Designing an antibody against a 2',5' RNA ligase

An arginine, followed in its loop by a phenylalanine and a proline, marks this site on the target, a 2',5' RNA ligase from Actinomycetes. It offers a binder both a positive charge and a long stem to lie against. Nothing here has been measured: all structures and effects on binding are a model's predictions.

Target sequence: MFLPHRSPGQDWLGVLIAIPEPWVTQLTELRLSLGDLQGSRVPAHITILPPTPFPTGERPEVIRHLREVAKHHSPFRVTLKGSDSFRPLSQVAFLSLSEGAAECANLADEVRTGPLDIEQRFPYHPHVTLAQDVDDPALDLALDLGANFEASWLVPGFRLDRVDENGMYSTMALFDFEASSI

Starting antibody Fv: VH: EVQLVESGGGVVQPGGSLRLSCAASGFTFSDSIMHWVRQAPGKGLEWVSVIDNSGSLIYYADSVKGRFSISRDDSKNSLYLQMNSLRTEDTALYYCAKDTALTESSSGQSYMTIAVWGQGTTVTVSS VL: QSVLTQPPSASGTPGQRVTISCSGSSSRWKNRFINWYQQLPGTAPKLLIYSSNQRPSGVPDRFSGSKSGTSASLAISGLQSEDEADYYCAARLKNMVLVFGGGTKLTVL

Co-folded model of the target and the binder:
């Protein structure tokens, strides 16, 4: 896994939506079976903010920001259906969101304000990685296996993780959305 | 060669409707993020709308929300803009435009932005 | 909503260096890439600068871009009569949503 450079006194922080059982185990094991070892470092998930270096002293400000962001969103449904690839731009095969993509994009837009206002090189496309940085036959297999996969759940919130030098994720904080308005 | 050809412009009365089309060739249309950008006579460029490669993420400028609808048909390599409840201020040349990944020489990383434009199709709204 | 502000006009004589500014209305713009487009009379816009300071293939090196904080600048050195055009800055405000500056009409005297 590629981690951007960090200076002394910085941590890598990530923001993600967890996938519930039984799908998180199914997708994580599929990722490992396709030769993508990142499946041993982070369970299957939807990325909101990829691992990004930030000064350790700014953690409280980040947590306050994310707590405020969570108040502006309501639980929403995500449905994973269909597979696709970012090739040739990158060696990634993924599951698409047939439901919940706009809500993820809105969340990512607000997360990326204030202390987390980060330059975007590509438009945000919410997805679940099936395999990354494996050869084309493995990506083709990922697309075939993913084509019939379907999952759907109510997303109650998101989480902030710390990422270590080996690319291992560990949860620092959870943020629940406010109860739905009518 | 990447080509974008707009059509469907014309003259219409206020309150009327038009459907613009953009025929794309020279790239894998189903992988593309596509925009509409307009330019009123003698005025600057105004971003109108975007649709992502999947069709699931769509955004509009505030000036057109609720009246315009962007869509795509990947089987026909075509982008559309349905314009309803047209107003005189919608009079403009409407461009189809493609987001393109460009490599930065300084970092080797890519950045996506509009790099390819069509010639435009003219919409005139007058009574 | 956030805007990008350009002077409405600029001018110079052949051989001179001219700069065109693009100022963001809020601090959010400090962490955005700025792109520049050239529009010759009667033609579609052409990408001139991307990622604030990168030139696409085929754009002469007398065009350069820079950015500091919420302000960006397009510089044209060795000004030529064919540089007479409208110039627009642009940026991504949020995911896939773009904003264009109001444009600057450059006159070559």
């Amino acid at each position: 896994m590629f981690l951007p450079h960090r200076s002394p006194g910085q941590d890598w922080l990530g923001v993600l939506i967890a996938i519930p059982e039984p799908w998180v185990t199914q997708l994580t094991e599929l990722r490992l079976s396709l030769g993508d070892l990142q499946g041993s470092r982070v369970p299957a998930h939807i990325t909101i903010l990829p691992p990004t270096p930030f000064p350790t002293g700014e953690r409280p400000e980040v947590i306050r920001h994310l707590r405020e962001v969570a108040k502006h969103h309501s639980p929403f449904r995500v449905t994973l259906k269909g597979s696709d690839s970012f090739r040739p731009l990158s060696q990634v095969a993924f599951l698409s969101l047939s439901e919940g993509a706009a809500e993820c994009a809105n969340l990512a837009d607000e997360v990326r304000t204030g202390p987390l206002d980060i330059e975007q090189r590509f438009p945000y496309h919410p997805h679940v990685t099936l395999a990354q940085d494996v050869d084309d036959p493995a990506l083709d297999l990922a697309l075939d296996l993913g084509a019939n996969f379907e999952a759907s759940w109510l997303v109650p919130g998101f989480r902030l993780d710390r990422v270590d030098e080996n690319g291992m994720y560990s949860t620092m904080a959870l943020f629940d959305f406010e109860a739905s308005s009518i | 060669e990447v080509q974008l050809v707009e059509s469907g412009g014309g003259v219409v009365q206020p309150g009327g409707s038009l459907r613009l089309s953009c025929a794309a060739s020279g790239f894998t249309f189903s992988d593309s993020i596509m925009h509409w950008v307009r330019q009123a006579p003698g005025k600057g460029l105004e971003w109108v709308s975007v649709i992502d490669n999947s069709g699931s993420l769509i955004y509009y400028a505030d000036s057109v929300k609720g009246r315009f609808s962007i869509s795509r048909d990947d089987s026909k390599n075509s982008l559309y803009l349905q314009m309803n409840s047209l107003r005189t201020e919608d009079t403009a040349l409407y461009y189809c435009a493609k987001d393109t990944a460009l490599t930065e020489s300084s970092s080797g990383q890519s950045y996506m932005t509009i790099a390819v434009w069509g010639q435009g199709t003219t919409v005139t709204v007058s009574s | 909503q956030s805007v990008l502000t350009q002077p409405p006009s600029a001018s110079g004589t052949p051989g001179q260096r001219v700069t065109i500014s693009c100022s963001g209305s809020s601090s959010r713009w400090k962490n955005r890439f700025i792109n520049w487009y050239q529009q010759l009379p009667g033609t579609a816009p052409k990408l001139l600068i991307y990622s604030s300071n990168q030139r696409p293939s085929g754009v002469p090196d007398r065009f350069s871009g820079s950015k500091s904080g919420t302000s960006a600048s397009l510089a044209i050195s060795g000004l030529q009569s064919e540089d007479e055009a409208d110039y627009y800055c642009a940026a991504r405000l949020k995911n896939m949503v773009l904003v264009f500056g109001g444009g600057t009409k450059l006159t070559v005297l």

Antibody residues are labelled heavy or light and numbered sequentially along each chain; all others belong to the target. Each trial modifies the reference, the best design so far.

1. Q: Heavy Ser110 touches Phe122, and light Phe33 lies across Glu119, Gln120 and Arg121. Would heavy S110N/light F33Q improve on the starting design? A: No, a large setback is predicted, with no reliable placement on the target. Losing the ring's broad surface may be responsible, though the two replacements cannot be separated.

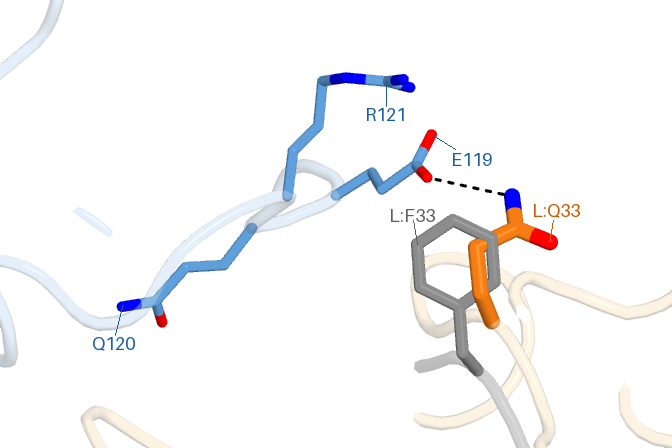
Light F33Q beside Glu119, Gln120 and Arg121, with the old side chain gray, the new one orange and target residues blue. In every panel, a dashed line is a polar contact in that particular model; only those that persist from model to model count as bonds in the text.

2. Q: Heavy Leu57 rests on the helix residues Ala101, Ala102 and Ala105, while light Arg28 grazes Asp109, Thr113 and Asp117. Is it true that heavy L57Q/light R28E impairs recognition? A: True, and severely, in the prediction. No convincing complex emerges. Polar glutamine probably suits the alanine patch poorly, and glutamate may be repelled by the aspartates.

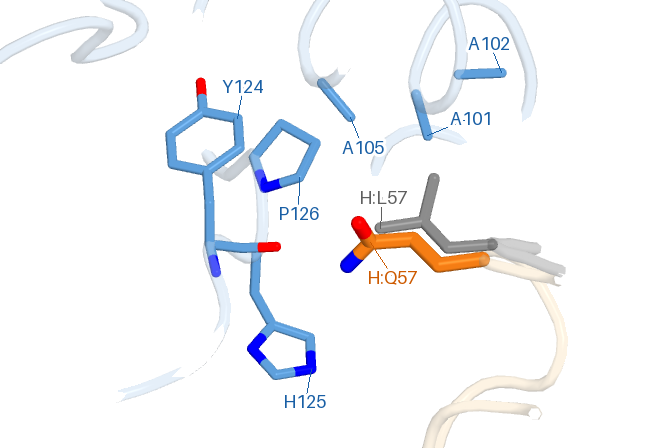
Heavy L57Q, overlaid on the earlier pose, near Ala101, Ala102 and Ala105.

3. Q: Heavy Ser56 only brushes Ala101, and heavy Ser110 meets Phe122. What does heavy S56R/S110K do to the strength of the complex? A: It is predicted to strengthen it, and this becomes the reference. Heavy Arg56 contacts Ser98 and Ala101 and hydrogen-bonds to the Ser98 backbone. Heavy Lys110 reaches Leu89 and Phe122, while its backbone bonds to Arg121. Longer side chains seem to span gaps that serine leaves open.

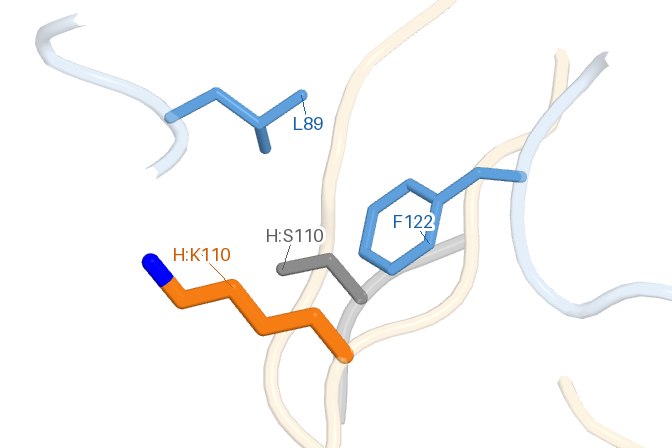
Heavy S110K with Leu89 and Phe122.

4. Q: Heavy Ile33 and light Arg92 both press against Pro123. How is binding affected by heavy I33Y/light R92E? A: Very negatively, according to the model, which cannot place the antibody with confidence. Tyrosine may crowd the proline, or the reversed charge may sit badly near Glu119.

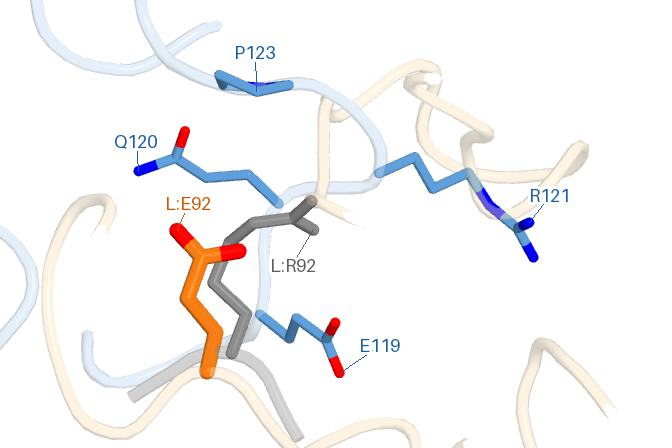
Light R92E, overlaid on the earlier pose, near Glu119, Gln120, Arg121 and Pro123.

5. Q: Heavy Lys110 contacts Leu89, Arg121 and Phe122, and light Phe33 contacts Glu119 and Arg121. Gain, loss or no change from heavy K110F/light F33K? A: A large predicted loss, without a dependable binding geometry. One plausible cause is that lysine puts a positive charge where an aromatic ring lay against Arg121.

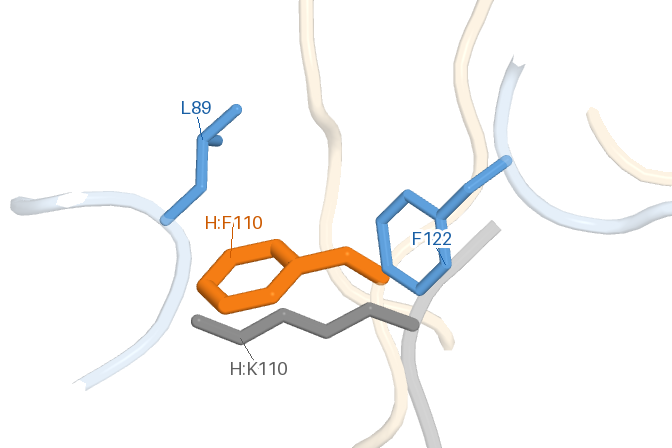
Heavy K110F with Leu89 and Phe122.

6. Q: Heavy Arg56 engages Ser98 and Ala101, while heavy Tyr111 hydrogen-bonds to Glu119 and leans on Arg121. Is binding tighter, looser or the same with heavy R56F/Y111I? A: Tighter, as modelled, and both replacements carry forward. Heavy Phe56 settles on the strand residues Leu97 and Ser98, heavy Ile111 stays against Arg121, and light Asn31 picks up Glu119. Nonpolar contact with Leu97 may outweigh the lost hydrogen bonds.

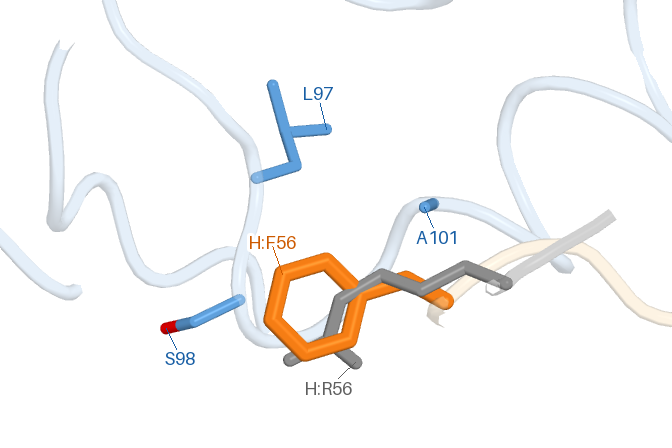
Heavy R56F with Leu97, Ser98 and Ala101.

7. Q: Light Asn31 bonds to the Asp117 backbone and touches Ile118 and Glu119; light Phe33 covers Glu119 and Arg121. Would light N31V/F33W improve on the reference? A: No, the model predicts a major setback and finds no credible arrangement. Valine cannot make a side-chain hydrogen bond, and tryptophan, although aromatic, may be too large.

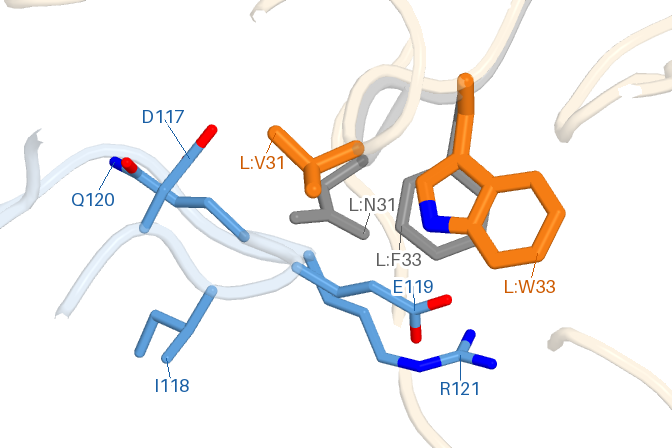
Light N31V/F33W, overlaid on the earlier pose, along Asp117 to Arg121.

8. Q: Heavy Lys110 sits against Phe122, and light Phe33 against Glu119 and Arg121. Heavy K110D/light F33R would impair recognition: true? A: True, predicted recognition suffers greatly, and the antibody's position becomes uncertain. Aspartate is probably a poor partner for the Phe122 ring, and the new arginine may repel Arg121.

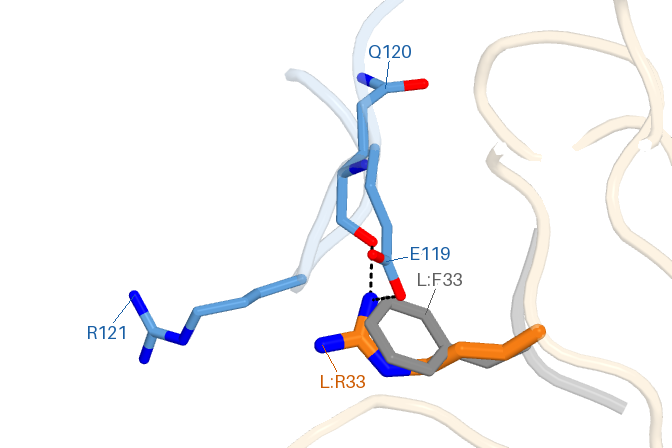
Light F33R with Glu119, Gln120 and Arg121.

9. Q: Heavy Asp52 touches His125, and light Arg28 skims Thr113 and Asp117. What does heavy D52H/light R28H do to the complex? A: It weakens it in the prediction. Heavy His52 gains a hydrogen bond to His125, but heavy Asn53 loses its own and heavy Ile33 loses contact there. Light His28 hardly reaches Asp117, and light Asn31 leaves Glu119. The new bond seems to come at its neighbours' expense.

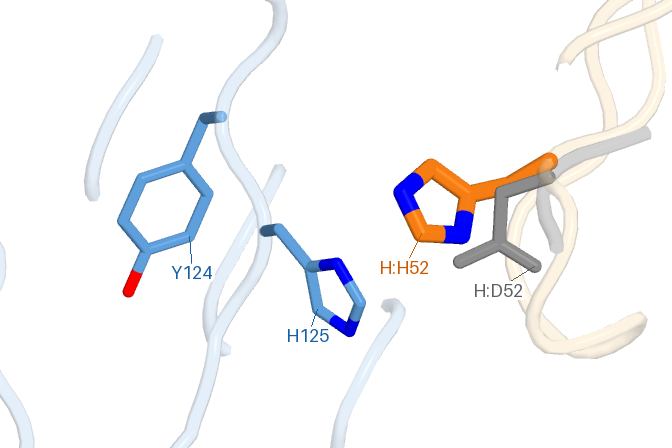
Heavy D52H with Tyr124 and His125.

10. Q: Heavy Tyr59 lightly touches Ala105 and Asp109. Light Asn95 nestles against Pro123 and Tyr124, hydrogen-bonding to Asp109 and the Tyr124 backbone. How does heavy Y59R/light N95W affect binding? A: The computed effect is strongly negative, leaving no trustworthy complex. Tryptophan likely cannot reproduce the compact polar fit of asparagine.

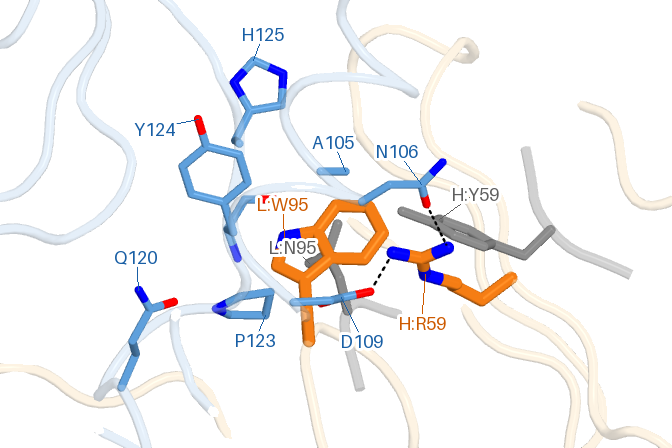
Light N95W and heavy Y59R near Ala105, Asp109, Pro123 and Tyr124.

11. Q: Heavy Gln109 hydrogen-bonds to Arg121. Heavy Met112 pairs backbone to backbone with Arg121 and touches Phe122 and Pro123. Gain, loss or no change from heavy Q109K/M112A? A: A predicted gain, giving a new reference. Heavy Ala112 keeps the backbone bond and Phe122 but gives up Pro123, and heavy Lys109 lies against Arg121 despite their like charges. Light Asn31 gains packing against Asp117, while heavy Leu57 loses Ala105. These contacts do not readily explain the improvement.

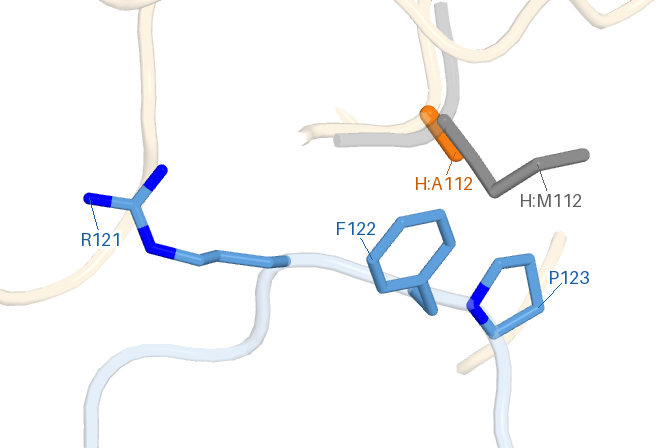
Heavy M112A with Arg121, Phe122 and Pro123.

12. Q: Heavy Ile33 contacts Pro123 and His125, and heavy Ala112 contacts Arg121 and Phe122. What is the verdict on heavy I33T/A112V: tighter, looser or the same? A: Looser, the model says. Heavy Val112 adds Pro123 to its contacts and heavy Lys110 gains a backbone bond to Arg121, but heavy Thr33 makes no lasting contact and light Asn95 loses Pro123. The lost packing may matter more than the additions.

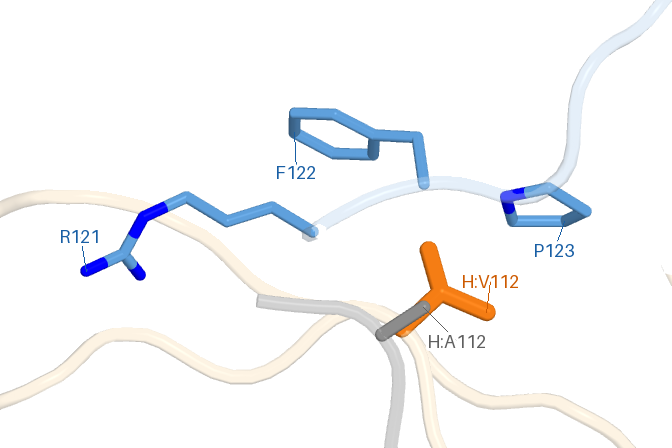
Heavy A112V with Arg121, Phe122 and Pro123.

13. Q: Heavy Ile33 rests on Pro123 and His125, and light Arg32 forms a salt bridge with Asp117. Would heavy I33F/light R32G improve on the reference? A: No, a large setback is expected. Heavy Phe33 keeps both partners, but light Gly32 has no stable contact. Light Arg28 loses a salt bridge to Asp109 and light Asn31 its packing against Asp117, although light Asn95 gains a bond to Asp109. The missing charge pairs are a likely cause.

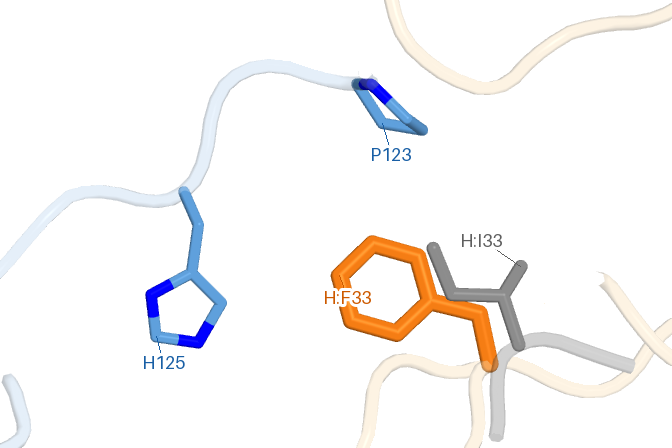
Heavy I33F with Pro123 and His125.

14. Q: Heavy Phe56 lies on Leu97 and Ser98, and heavy Lys110 on Phe122. Is it true that heavy F56N/K110A impairs recognition? A: True, predicted recognition falls sharply, with no well-defined complex. Both replacements shrink the side chain, probably removing useful nonpolar contact.

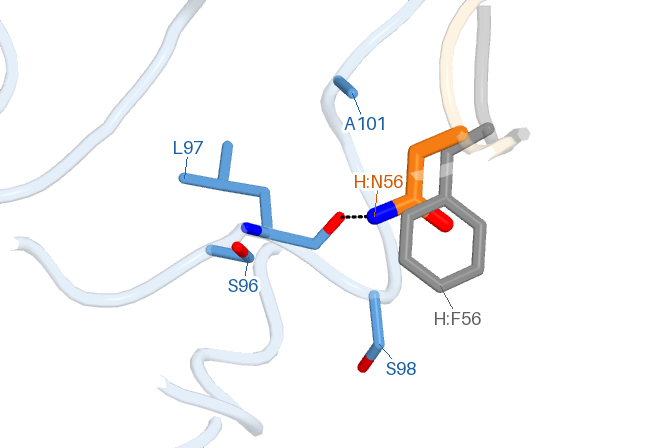
Heavy F56N with Leu97, Ser98 and Ala101.

The best design comes from trial 11 and carries heavy S56F/Q109K/S110K/Y111I/M112A, with the light chain unchanged. It is predicted to bind far better than the start, though its modelled interface is only moderately certain.

Final sequence: VH: EVQLVESGGGVVQPGGSLRLSCAASGFTFSDSIMHWVRQAPGKGLEWVSVIDNSGFLIYYADSVKGRFSISRDDSKNSLYLQMNSLRTEDTALYYCAKDTALTESSSGKKIATIAVWGQGTTVTVSS VL: QSVLTQPPSASGTPGQRVTISCSGSSSRWKNRFINWYQQLPGTAPKLLIYSSNQRPSGVPDRFSGSKSGTSASLAISGLQSEDEADYYCAARLKNMVLVFGGGTKLTVL

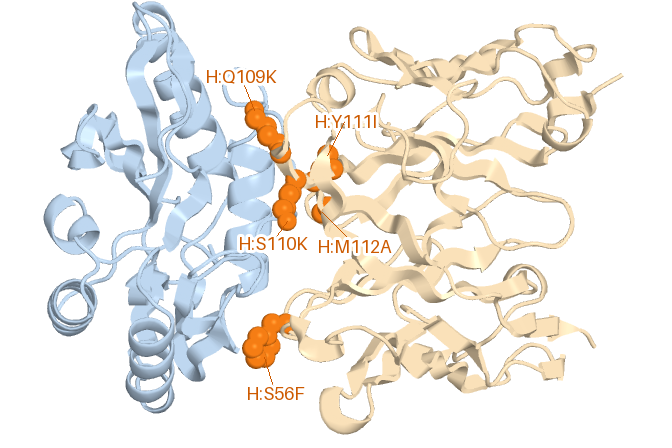
The whole final complex, with the target pale blue, the antibody pale orange and side chains that differ from the start as orange spheres.

Because replacements always come in pairs, this target's preferences at single positions are inferences. Around Arg121, the predictions favor a salt bridge from heavy Glu104, a backbone bond from heavy 112, where alanine suffices, and packing from heavy Ile111 and light Phe33. Next to it, they favor the long stem of heavy Lys110 on Phe122, heavy Ile33 on Pro123 and His125, and compact, polar light Asn95 at Tyr124.

Farther out, they favor nonpolar heavy Phe56 and Leu57 on the strand and helix, and positive light Arg28 and Arg32 facing Asp109 and Asp117. They argue against removing those charges, putting polar amides at heavy 56 or 57, adding bulk at light 95, or replacing light Phe33, since every variant lacking that residue fares far worse.